The target is the YopX protein domain-containing protein from Bacillus, possibly a single domain of it.

Target sequence: MNTAYRVWDGEQMHYWDDPGMSLEIIGTHWFLRHMDSKGHKNLIAESHEEGTALMWGTGIRLPGQLIDPEKCIYAPGKMIYESDLILRFDYNPDVYMKDKFIGEVKMIEGSWCVVNDKEEISVLLFSETAEDALLGNIHENVTEKEGAQ

Starting minibinder sequence: SLEIMTEEEFEEFIDRYEDKGYDVELIFRAPMLDDDGNPFNVYLFDVEDADGNFVKQDVVFVAA

This is the structural model for those sequences.
């Protein structure tokens, strides 16, 4: 079971593996707390606050970086999370009208997908023919134009 | 392989759309590194016709 998560608190992103992270889920509500070195839990964000978001890790990683070619040792690639923005190059462009596009990672009908609603593209995140680059996510990389009005 | 344009080439690329009567709207910009570690920007923009109808999105790479 993949238990990786991150939380946008409206200002900062917090990851499950940051020191002292504690996530509590009660029904449809969640509470993110930081446990300090003295064992005190301090609330960071919770689901009722406007502008917060809980995002699941997909369990799918970008390709690792080769660090020792003789032993074929790779550094692990970054995990892809819900709401990540992905630049996808597909070596099989006949599936799409475009050889490249930018999409958001979403769960669609039980599968992680890369989605661009304006171009009407929805494809599985896992692909043996595509190359992906992580550009950021919808919370941290929003342009000021999208925030206006 | 990536075809990275200069800022001047990007302005000319945008001008080409506008000269044809399209309206171009920047949606997203993100920095990236090429294979040599040199920075560049990924731009995503919408193209609209003169009536304001969505035509397409386009992705281009521009030298930082």
């Amino acid at each position: 079971m993949n238990t990786a998560y991150r939380v946008w608190d409206g200002e900062q992103m917090h990851y499950w593996d940051d020191p002292g992270m504690s996530l509590e889920i009660i029904g449809t509500h969640w509470f993110l707390r930081h446990m300090d070195s003295k064992g005190h839990k301090n609330l960071i964000a919770e689901s009722h606050e406007e502008g917060t978001a809980l995002m699941w890790g997909t369990g799918i990683r970008l390709p690792g970086q080769l660090i020792d070619p003789e032993k074929c040792i790779y550094a692990p690639g970054k995990m892809i999370y819900e709401s990540d923005l992905i630049l996808r190059f597909d070596y099989n462009p006949d599936v799409y009208m475009k050889d490249k596009f930018i999409g958001e990672v979403k769960m669609i009908e039980g599968s992680w997908c890369v989605v661009n609603d304006k171009e009407e593209i929805s494809v599985l995140l896992f692909s043996e023919t595509a190359e992906d680059a992580l550009l950021g996510n919808i919370h941290e990389n929003v342009t000021e134009k999208e925030g206006a009005q | 392989s990536l075809e990275i344009m200069t800022e001047e080439e990007f302005e000319e690329f945008i001008d080409r759309y506008e000269d044809k009567g399209y309206d171009v709207e920047l949606i997203f910009r993100a920095p990236m590194l090429d294979d040599d570690g040199n920075p560049f920007n990924v731009y995503l923009f919408d193209v609209e016709d003169a009536d304001g109808n969505f035509v397409k999105q386009d992705v281009v790479f521009v030298a930082a």

Every structure here is modeled, and every binding outcome is a prediction drawn from the modeled interface, not a measurement.

## Step 1

The binder takes two substitutions, F to W at position 28 and D to W at position 58. F28, on its first strand, rests against target L85 and L135, while D58, on its third, only grazes target K98.

The variant is a poorer predicted binder and is dropped. It docks differently, with W28 against target L87, K100 and I102, and W58 against V142. The original pose may lack room for one or both large rings.

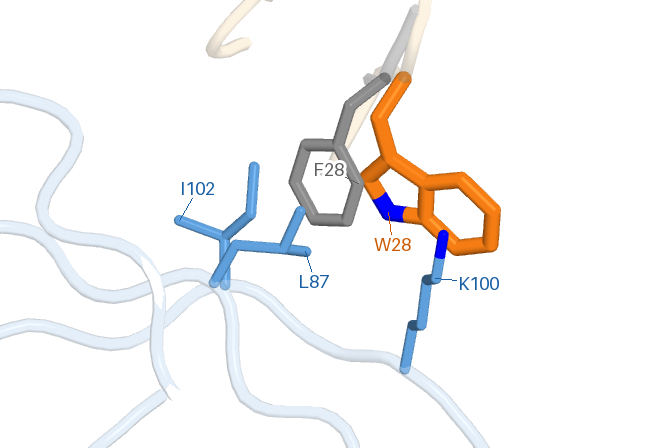
F to W at position 28 near target L87, K100 and I102, with the old binder laid onto the new pose, the old side chain gray, the new one orange and target residues blue. Only one of the repeated predictions is pictured each time, with dashes for its possible hydrogen bonds; some don't hold up in repeat predictions, and the text doesn't count them.

## Step 2

Two binder loop residues change, L to F at position 2 and F to L at position 54. L2 touches target F89, and F54 lies against target K118.

By the score, the result is inferior, so the starting design stays. Both new residues keep the same partners, and the contacts do not explain the loss.

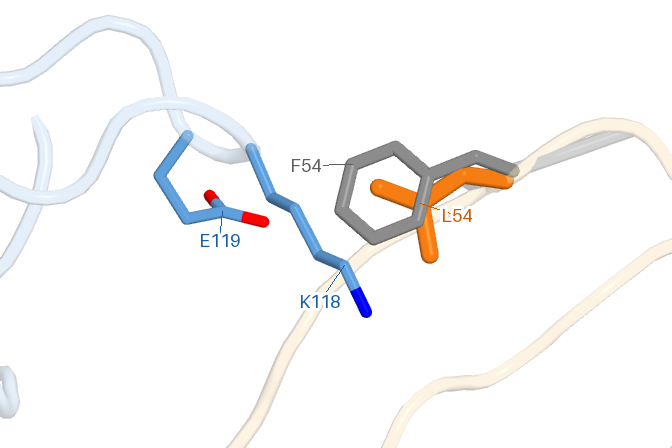
F to L at position 54, with target K118 and E119.

## Step 3

The substitution is F to L at position 28, where the binder's ring meets target L85 and L135.

This is a better predicted binder and becomes the best design so far. L28 keeps target L85, gives up L135 and gains I102 and N141. Leucine remains hydrophobic but is smaller and more flexible, so it probably fits this patch better than a rigid ring.

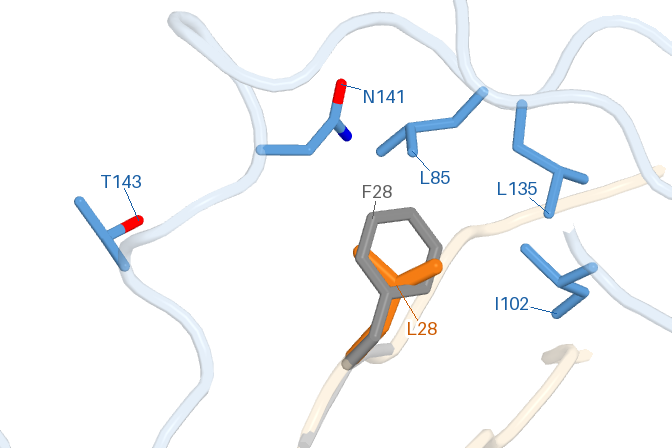
F to L at position 28, among target L85, I102, L135, N141 and T143.

## Step 4

The binder changes M to Q at position 32 and F to Y at position 54. M32, on the first strand, touches target A133 and L135, and F54 leans on target K118.

The pair is predicted to be helpful, and both are carried forward with L28. Q32 stays against target L135 and hydrogen bonds to the backbone of L134. Y54 retains target K118 and hydrogen bonds to E119. Adding polar bonds while preserving most of the packing plausibly helps, though neither substitution can be credited alone.

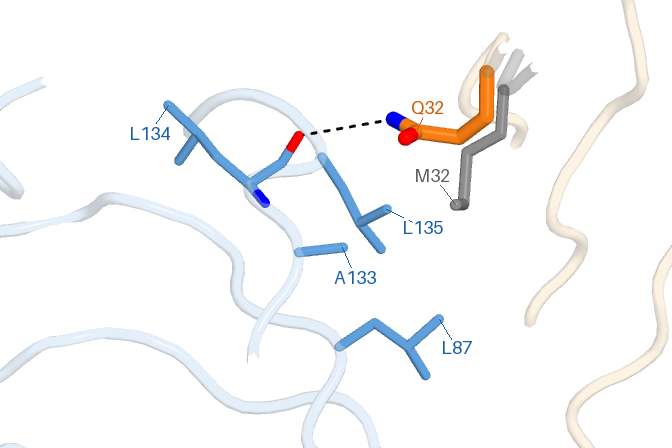
M to Q at position 32, beside target L87, A133, L134 and L135.

## Step 5

Next comes V to Y at position 42, on the binder's second strand. The valine sits against target L135.

The variant is far inferior by the score and is discarded. No reliable docking emerges. A spot that suits a compact valine probably cannot hold tyrosine's ring.

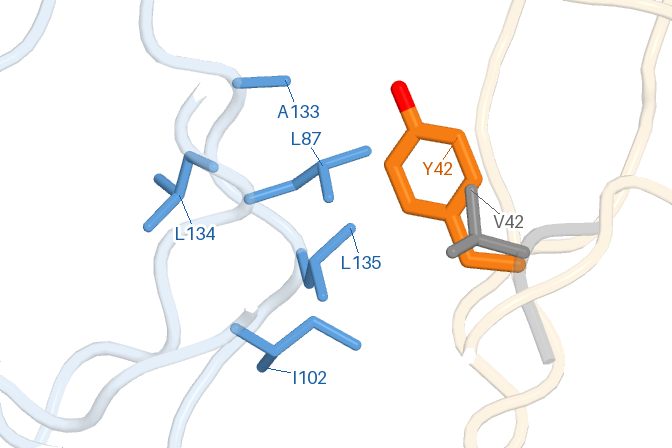
V to Y at position 42, with target L87, I102, A133, L134 and L135.

## Step 6

This step combines L to S at position 28 with V to Q at position 59. Binder L28 contacts target L85, I102 and N141, and V59, on the third strand, contacts target K100 and I102.

The combination is predicted to be very harmful and is not kept. The binder cannot be placed with confidence. Both substitutions put polar groups where hydrocarbon covered target I102, which likely undermines the hydrophobic center of the interface.

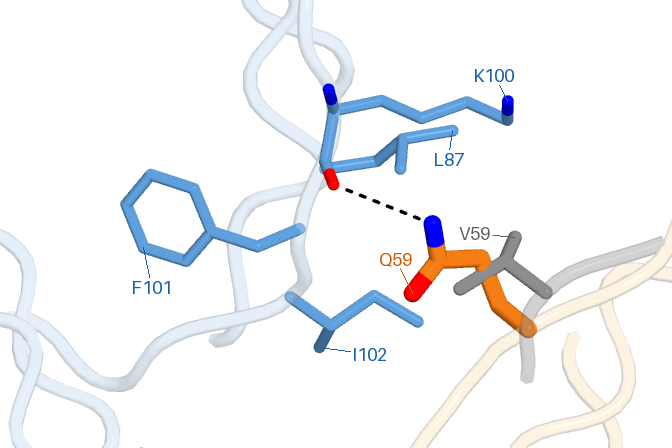
V to Q at position 59, near target L87, K100, F101 and I102.

## Step 7

The third strand changes Q to N at position 57 and F to Y at position 61. Binder Q57 hydrogen bonds to target N116 and rests against E119, with which it also makes a backbone hydrogen bond. F61 lies on target L87 and K100.

The result is a much poorer predicted binder and is set aside. N57 preserves the glutamine's contacts, but Y61 only brushes target L87, F89 and K100. The added hydroxyl may disturb the ring's seating, although the shorter side chain at 57 could also contribute.

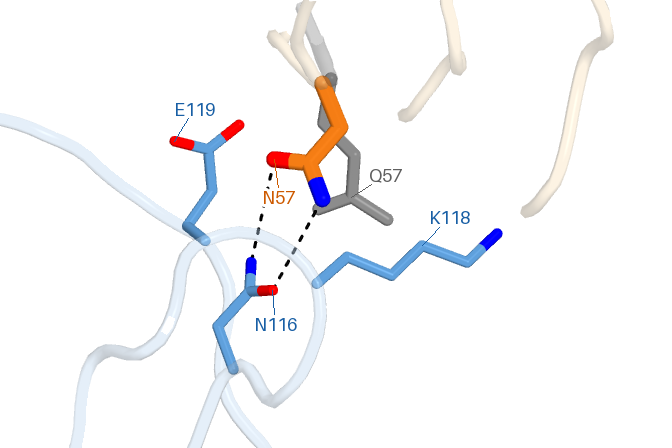
Q to N at position 57, with target N116, K118 and E119.

## Step 8

The substitutions are E to Q at position 11, in the binder's first helix, and I to T at position 27, on its first strand. E11 has no lasting contact with the target, and I27 makes a backbone hydrogen bond to target T143.

They are predicted to be harmless but bring no gain, so the step 4 design stays. Neither new residue holds on to the target, while binder V42 picks up target L87 and binder Q57 picks up K118. The bond to T143 appears dispensable.

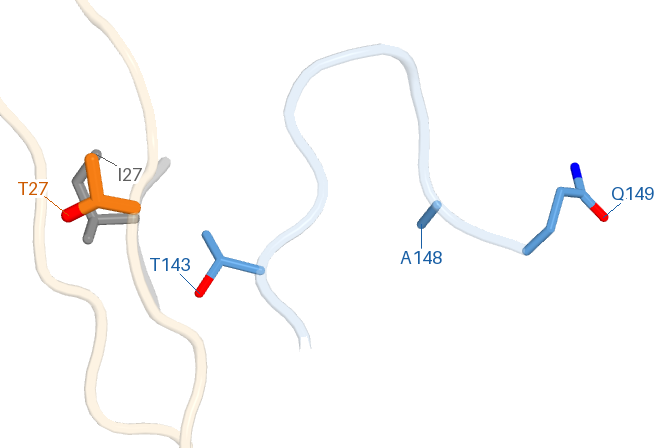
I to T at position 27, near target T143, A148 and Q149.

## Step 9

Here the substitution is Q to Y at position 57, replacing the binder's link to target N116 and E119.

Predicted binding is much poorer, and the glutamine stays. The model finds no convincing arrangement of the two chains. Tyrosine is probably too bulky and rigid to reproduce the amide's bond while leaving the backbone in place.

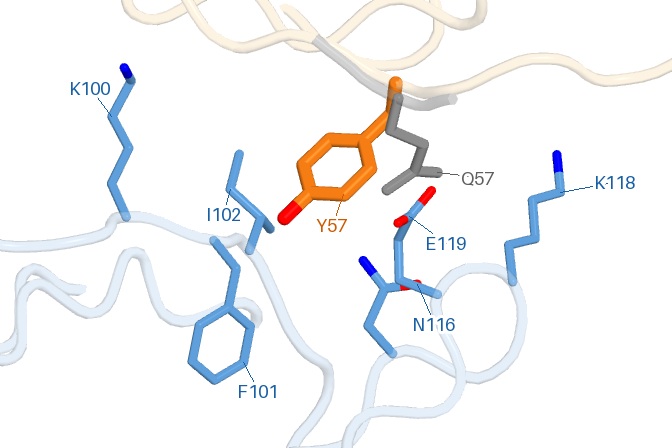
Q to Y at position 57, among target K100, F101, I102, N116, K118 and E119.

## Step 10

The binder takes E to Y at position 25 and Q to R at position 57. E25, on the first strand, skims target K145, and Q57 bonds to target N116 and E119.

By the score this is far inferior, and it is rejected. The docking is uncertain. Arginine might be expected to pair with target E119, but its length and the nearby positive K118 may work against it. The effect of Y25 cannot be separated out.

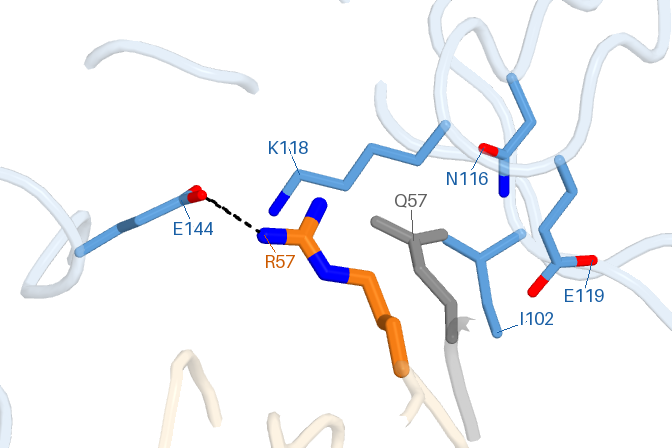
Q to R at position 57, with target I102, N116, K118, E119 and E144.

## Step 11

This step pairs E to K at position 25 with L to Q at position 28. Binder E25 lightly touches target K145, and L28 meets target L85, I102 and N141.

The variant is a far poorer predicted binder and is dropped. K25 makes no persistent contact, and Q28 keeps only target N141. Losing the hydrophobic contacts with L85 and I102 is a likely cause, perhaps compounded by a positive charge near K145.

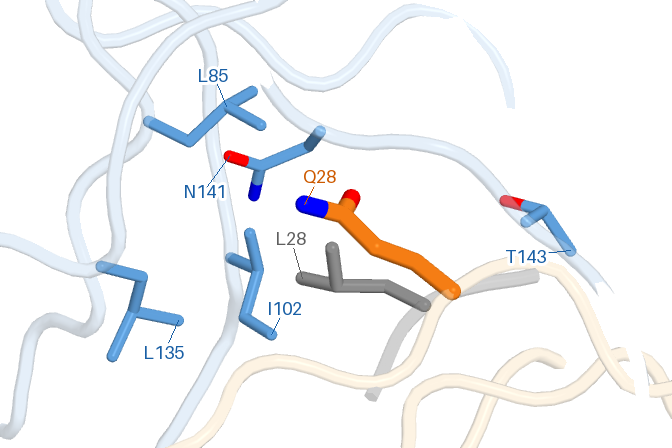
L to Q at position 28, among target L85, I102, L135, N141 and T143.

## Step 12

The substitution is L to S at position 44, on the binder's second strand, where leucine touches target I102.

It is predicted to be harmless, with no advantage, and is not adopted. S44 hardly reaches target I102, and binder L28 loses target N141. Since binder L28 and V59 also cover I102, a third contact may matter little.

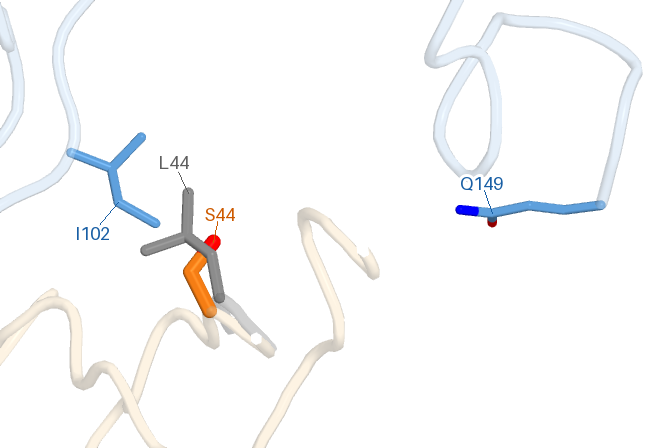
L to S at position 44, with target I102 and Q149.

## Step 13

The binder changes Y to N at position 54 and V to E at position 59. Y54 lies along target K118 and hydrogen bonds to E119, while V59 touches target K100 and I102.

The pair is predicted to be very harmful and is discarded. E59 forms a salt bridge with target K100 and still touches I102, but N54 only grazes K118. The pose shifts: binder L28 trades target I102 for L135, and binder Q57 gains K118. The salt bridge apparently cannot offset losing the ring, placing a charge beside I102, or both.

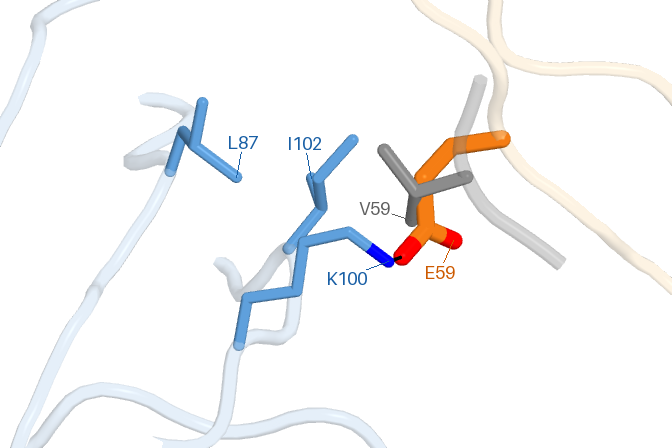
V to E at position 59, beside target L87, K100 and I102.

## Step 14

Two first-strand residues change, I to N at position 27 and Q to L at position 32. Binder I27 bonds through its backbone to target T143. Q32 bonds to the backbone of target L134 and touches L135.

The variant is about level by the score, so the best design so far is unchanged. N27 skims target K118 and T143, L32 rests on A133 and L135, and binder Q57 gains K118. Hydrophobic contact at 32 may stand in for the lost hydrogen bond.

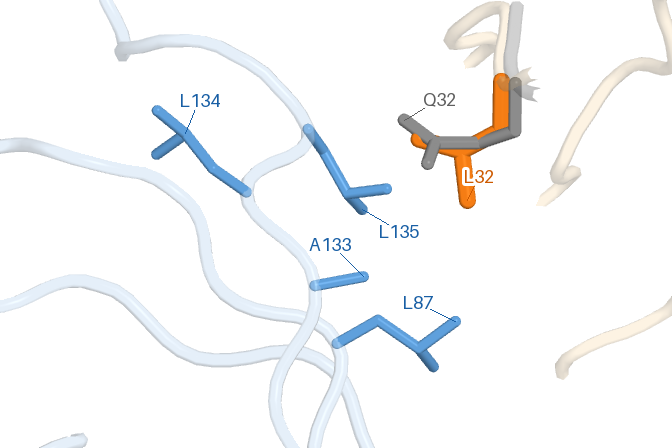
Q to L at position 32, with target L87, A133, L134 and L135.

## Step 15

Next is L to E at position 26, a first-strand binder residue in faint contact with target T143.

Predicted binding is essentially unchanged, and the leucine stays. E26 has no regular partner on the target, suggesting that this position adds little to the interface.

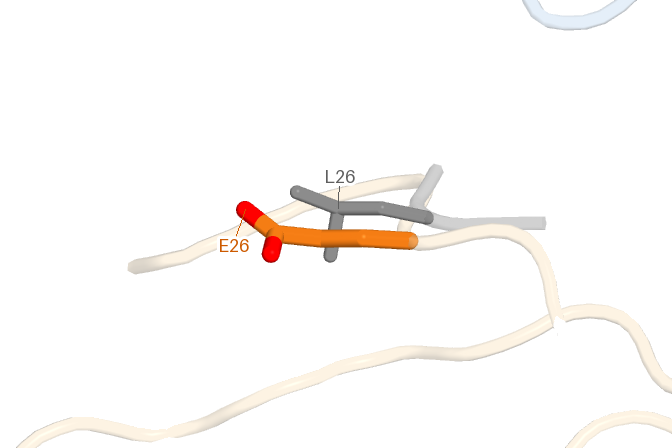
L to E at position 26, with no target residue close enough to draw.

## Step 16

The substitutions are F to L at position 45, on the binder's second strand, and D to E at position 58, on its third. Neither old residue keeps a contact with the target in the best design so far.

The variant is superior by the score, and both are carried forward. The new residues do not engage the target either, but binder V59 now also touches target F101. A small adjustment of the binder's sheet may be responsible, though the contacts do not reveal which substitution matters.

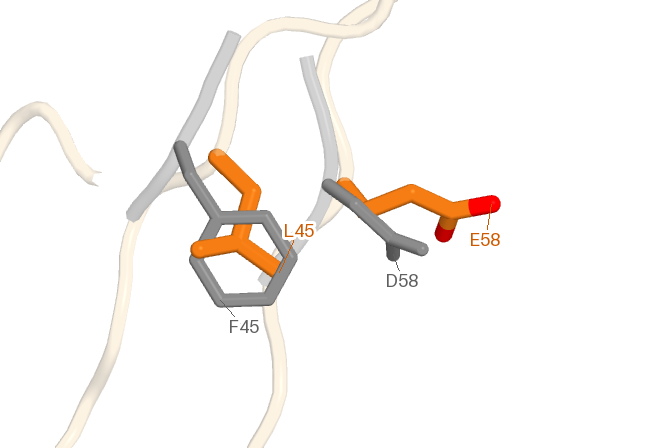
F to L at position 45 and D to E at position 58, with no target residue close enough to draw.

## Step 17

The binder changes Q to L at position 57, the residue that bonds to target N116 and E119.

This is a poorer predicted binder and is not kept. L57 preserves the backbone bond to target E119 and touches both K118 and E119, but it cannot bond to N116. Binder L28 gains target L135, while binder V59 loses F101. Leucine seems to fit the space while lacking the polar tip that serves it best.

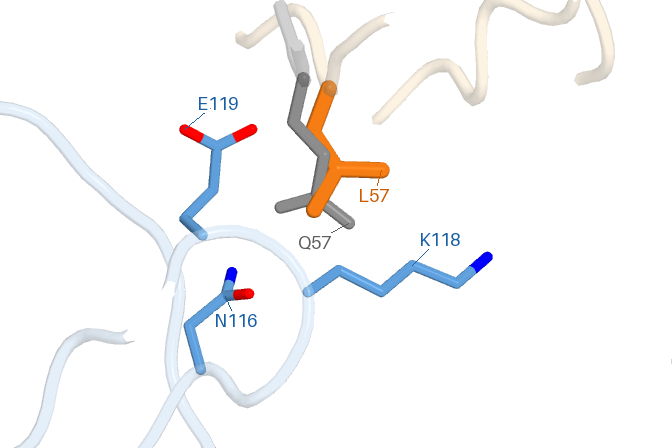
Q to L at position 57, with target N116, K118 and E119.

## Step 18

This step joins I to E at position 27 with Q to M at position 32. Binder I27 now just brushes target K145, and Q32 contacts target L134 and L135.

The pair is predicted to be harmless, without improving anything, and is left out. E27 makes a salt bridge with target K118, and M32 keeps L135 but loses the bond to L134. The changes may cancel, or both positions may simply be permissive.

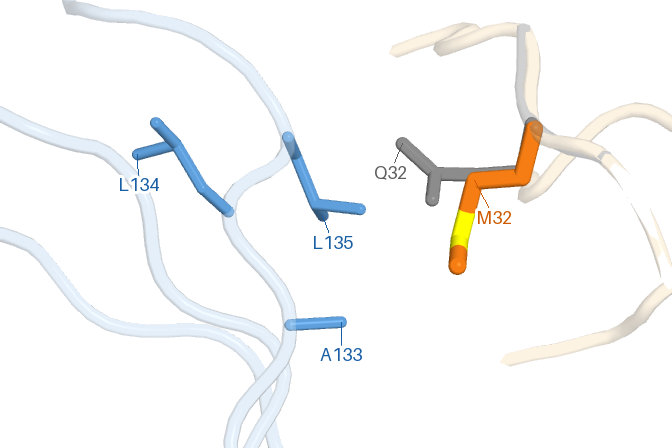
Q to M at position 32, beside target A133, L134 and L135.

## Step 19

The binder takes L to K at position 28 and L to F at position 44. L28 touches target L85, I102 and N141, and L44 also touches I102.

The result is far inferior by the score and is rejected. No dependable complex is modeled. Lysine probably brings an unpaired charge onto the hydrophobic patch, and the ring at 44 may add crowding.

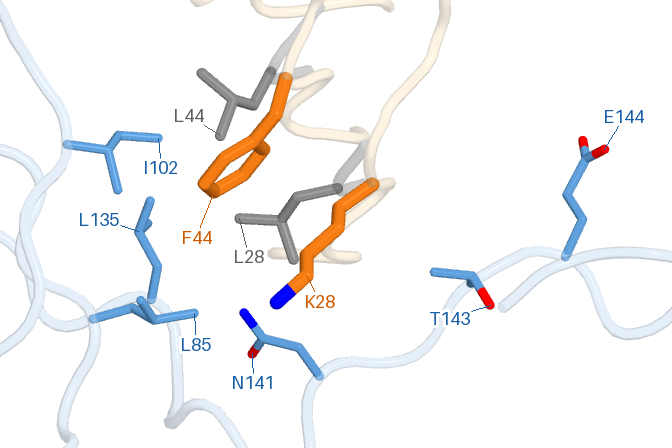
L to K at position 28 and L to F at position 44, among target L85, I102, L135, N141, T143 and E144.

## The best design

The best design overall comes from step 16 and carries L28, Q32, L45, Y54 and E58. It is a far better predicted binder than the start, with a confidently modeled interface.

Final sequence: SLEIMTEEEFEEFIDRYEDKGYDVELILRAPQLDDDGNPFNVYLLDVEDADGNYVKQEVVFVAA

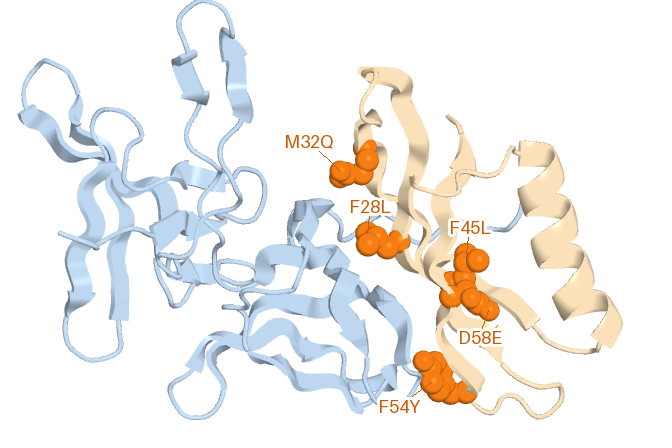
The whole final complex, with the target pale blue, the binder pale orange and the side chains that differ from the start as orange spheres.

## What the target wants

The predictions favor a binder sheet that covers the target's hydrophobic strand residues L85, L87, F89, I102 and L135 with closely fitting nonpolar side chains. Leucine is preferred at binder position 28, valine at 42 and 59, and phenylalanine at 61, with L2 and A30 adding contacts. Tyrosine at 42 is strongly disfavored. Every variant with a polar or charged residue at 28 or 59, or tyrosine at 61, is also a much poorer predicted binder, though each carries a second substitution.

Around target N116, K118 and E119, the predictions favor well-placed polar groups. Binder position 57 does best as glutamine, with leucine poorer and tyrosine much poorer. Tyrosine at 54 offers both a ring for K118 and a hydroxyl for E119. Binder D46 and E25 form salt bridges with target K118 and K145, but their individual value is untested.

Binder positions 11, 26, 27 and 32 tolerate the substitutions tried, and 44 accepts serine. L45 and E58 are favored as a pair despite lying outside the interface. The things to avoid are oversized rings in snug sites, and giving up hydrophobic contact at the center in exchange for a salt bridge.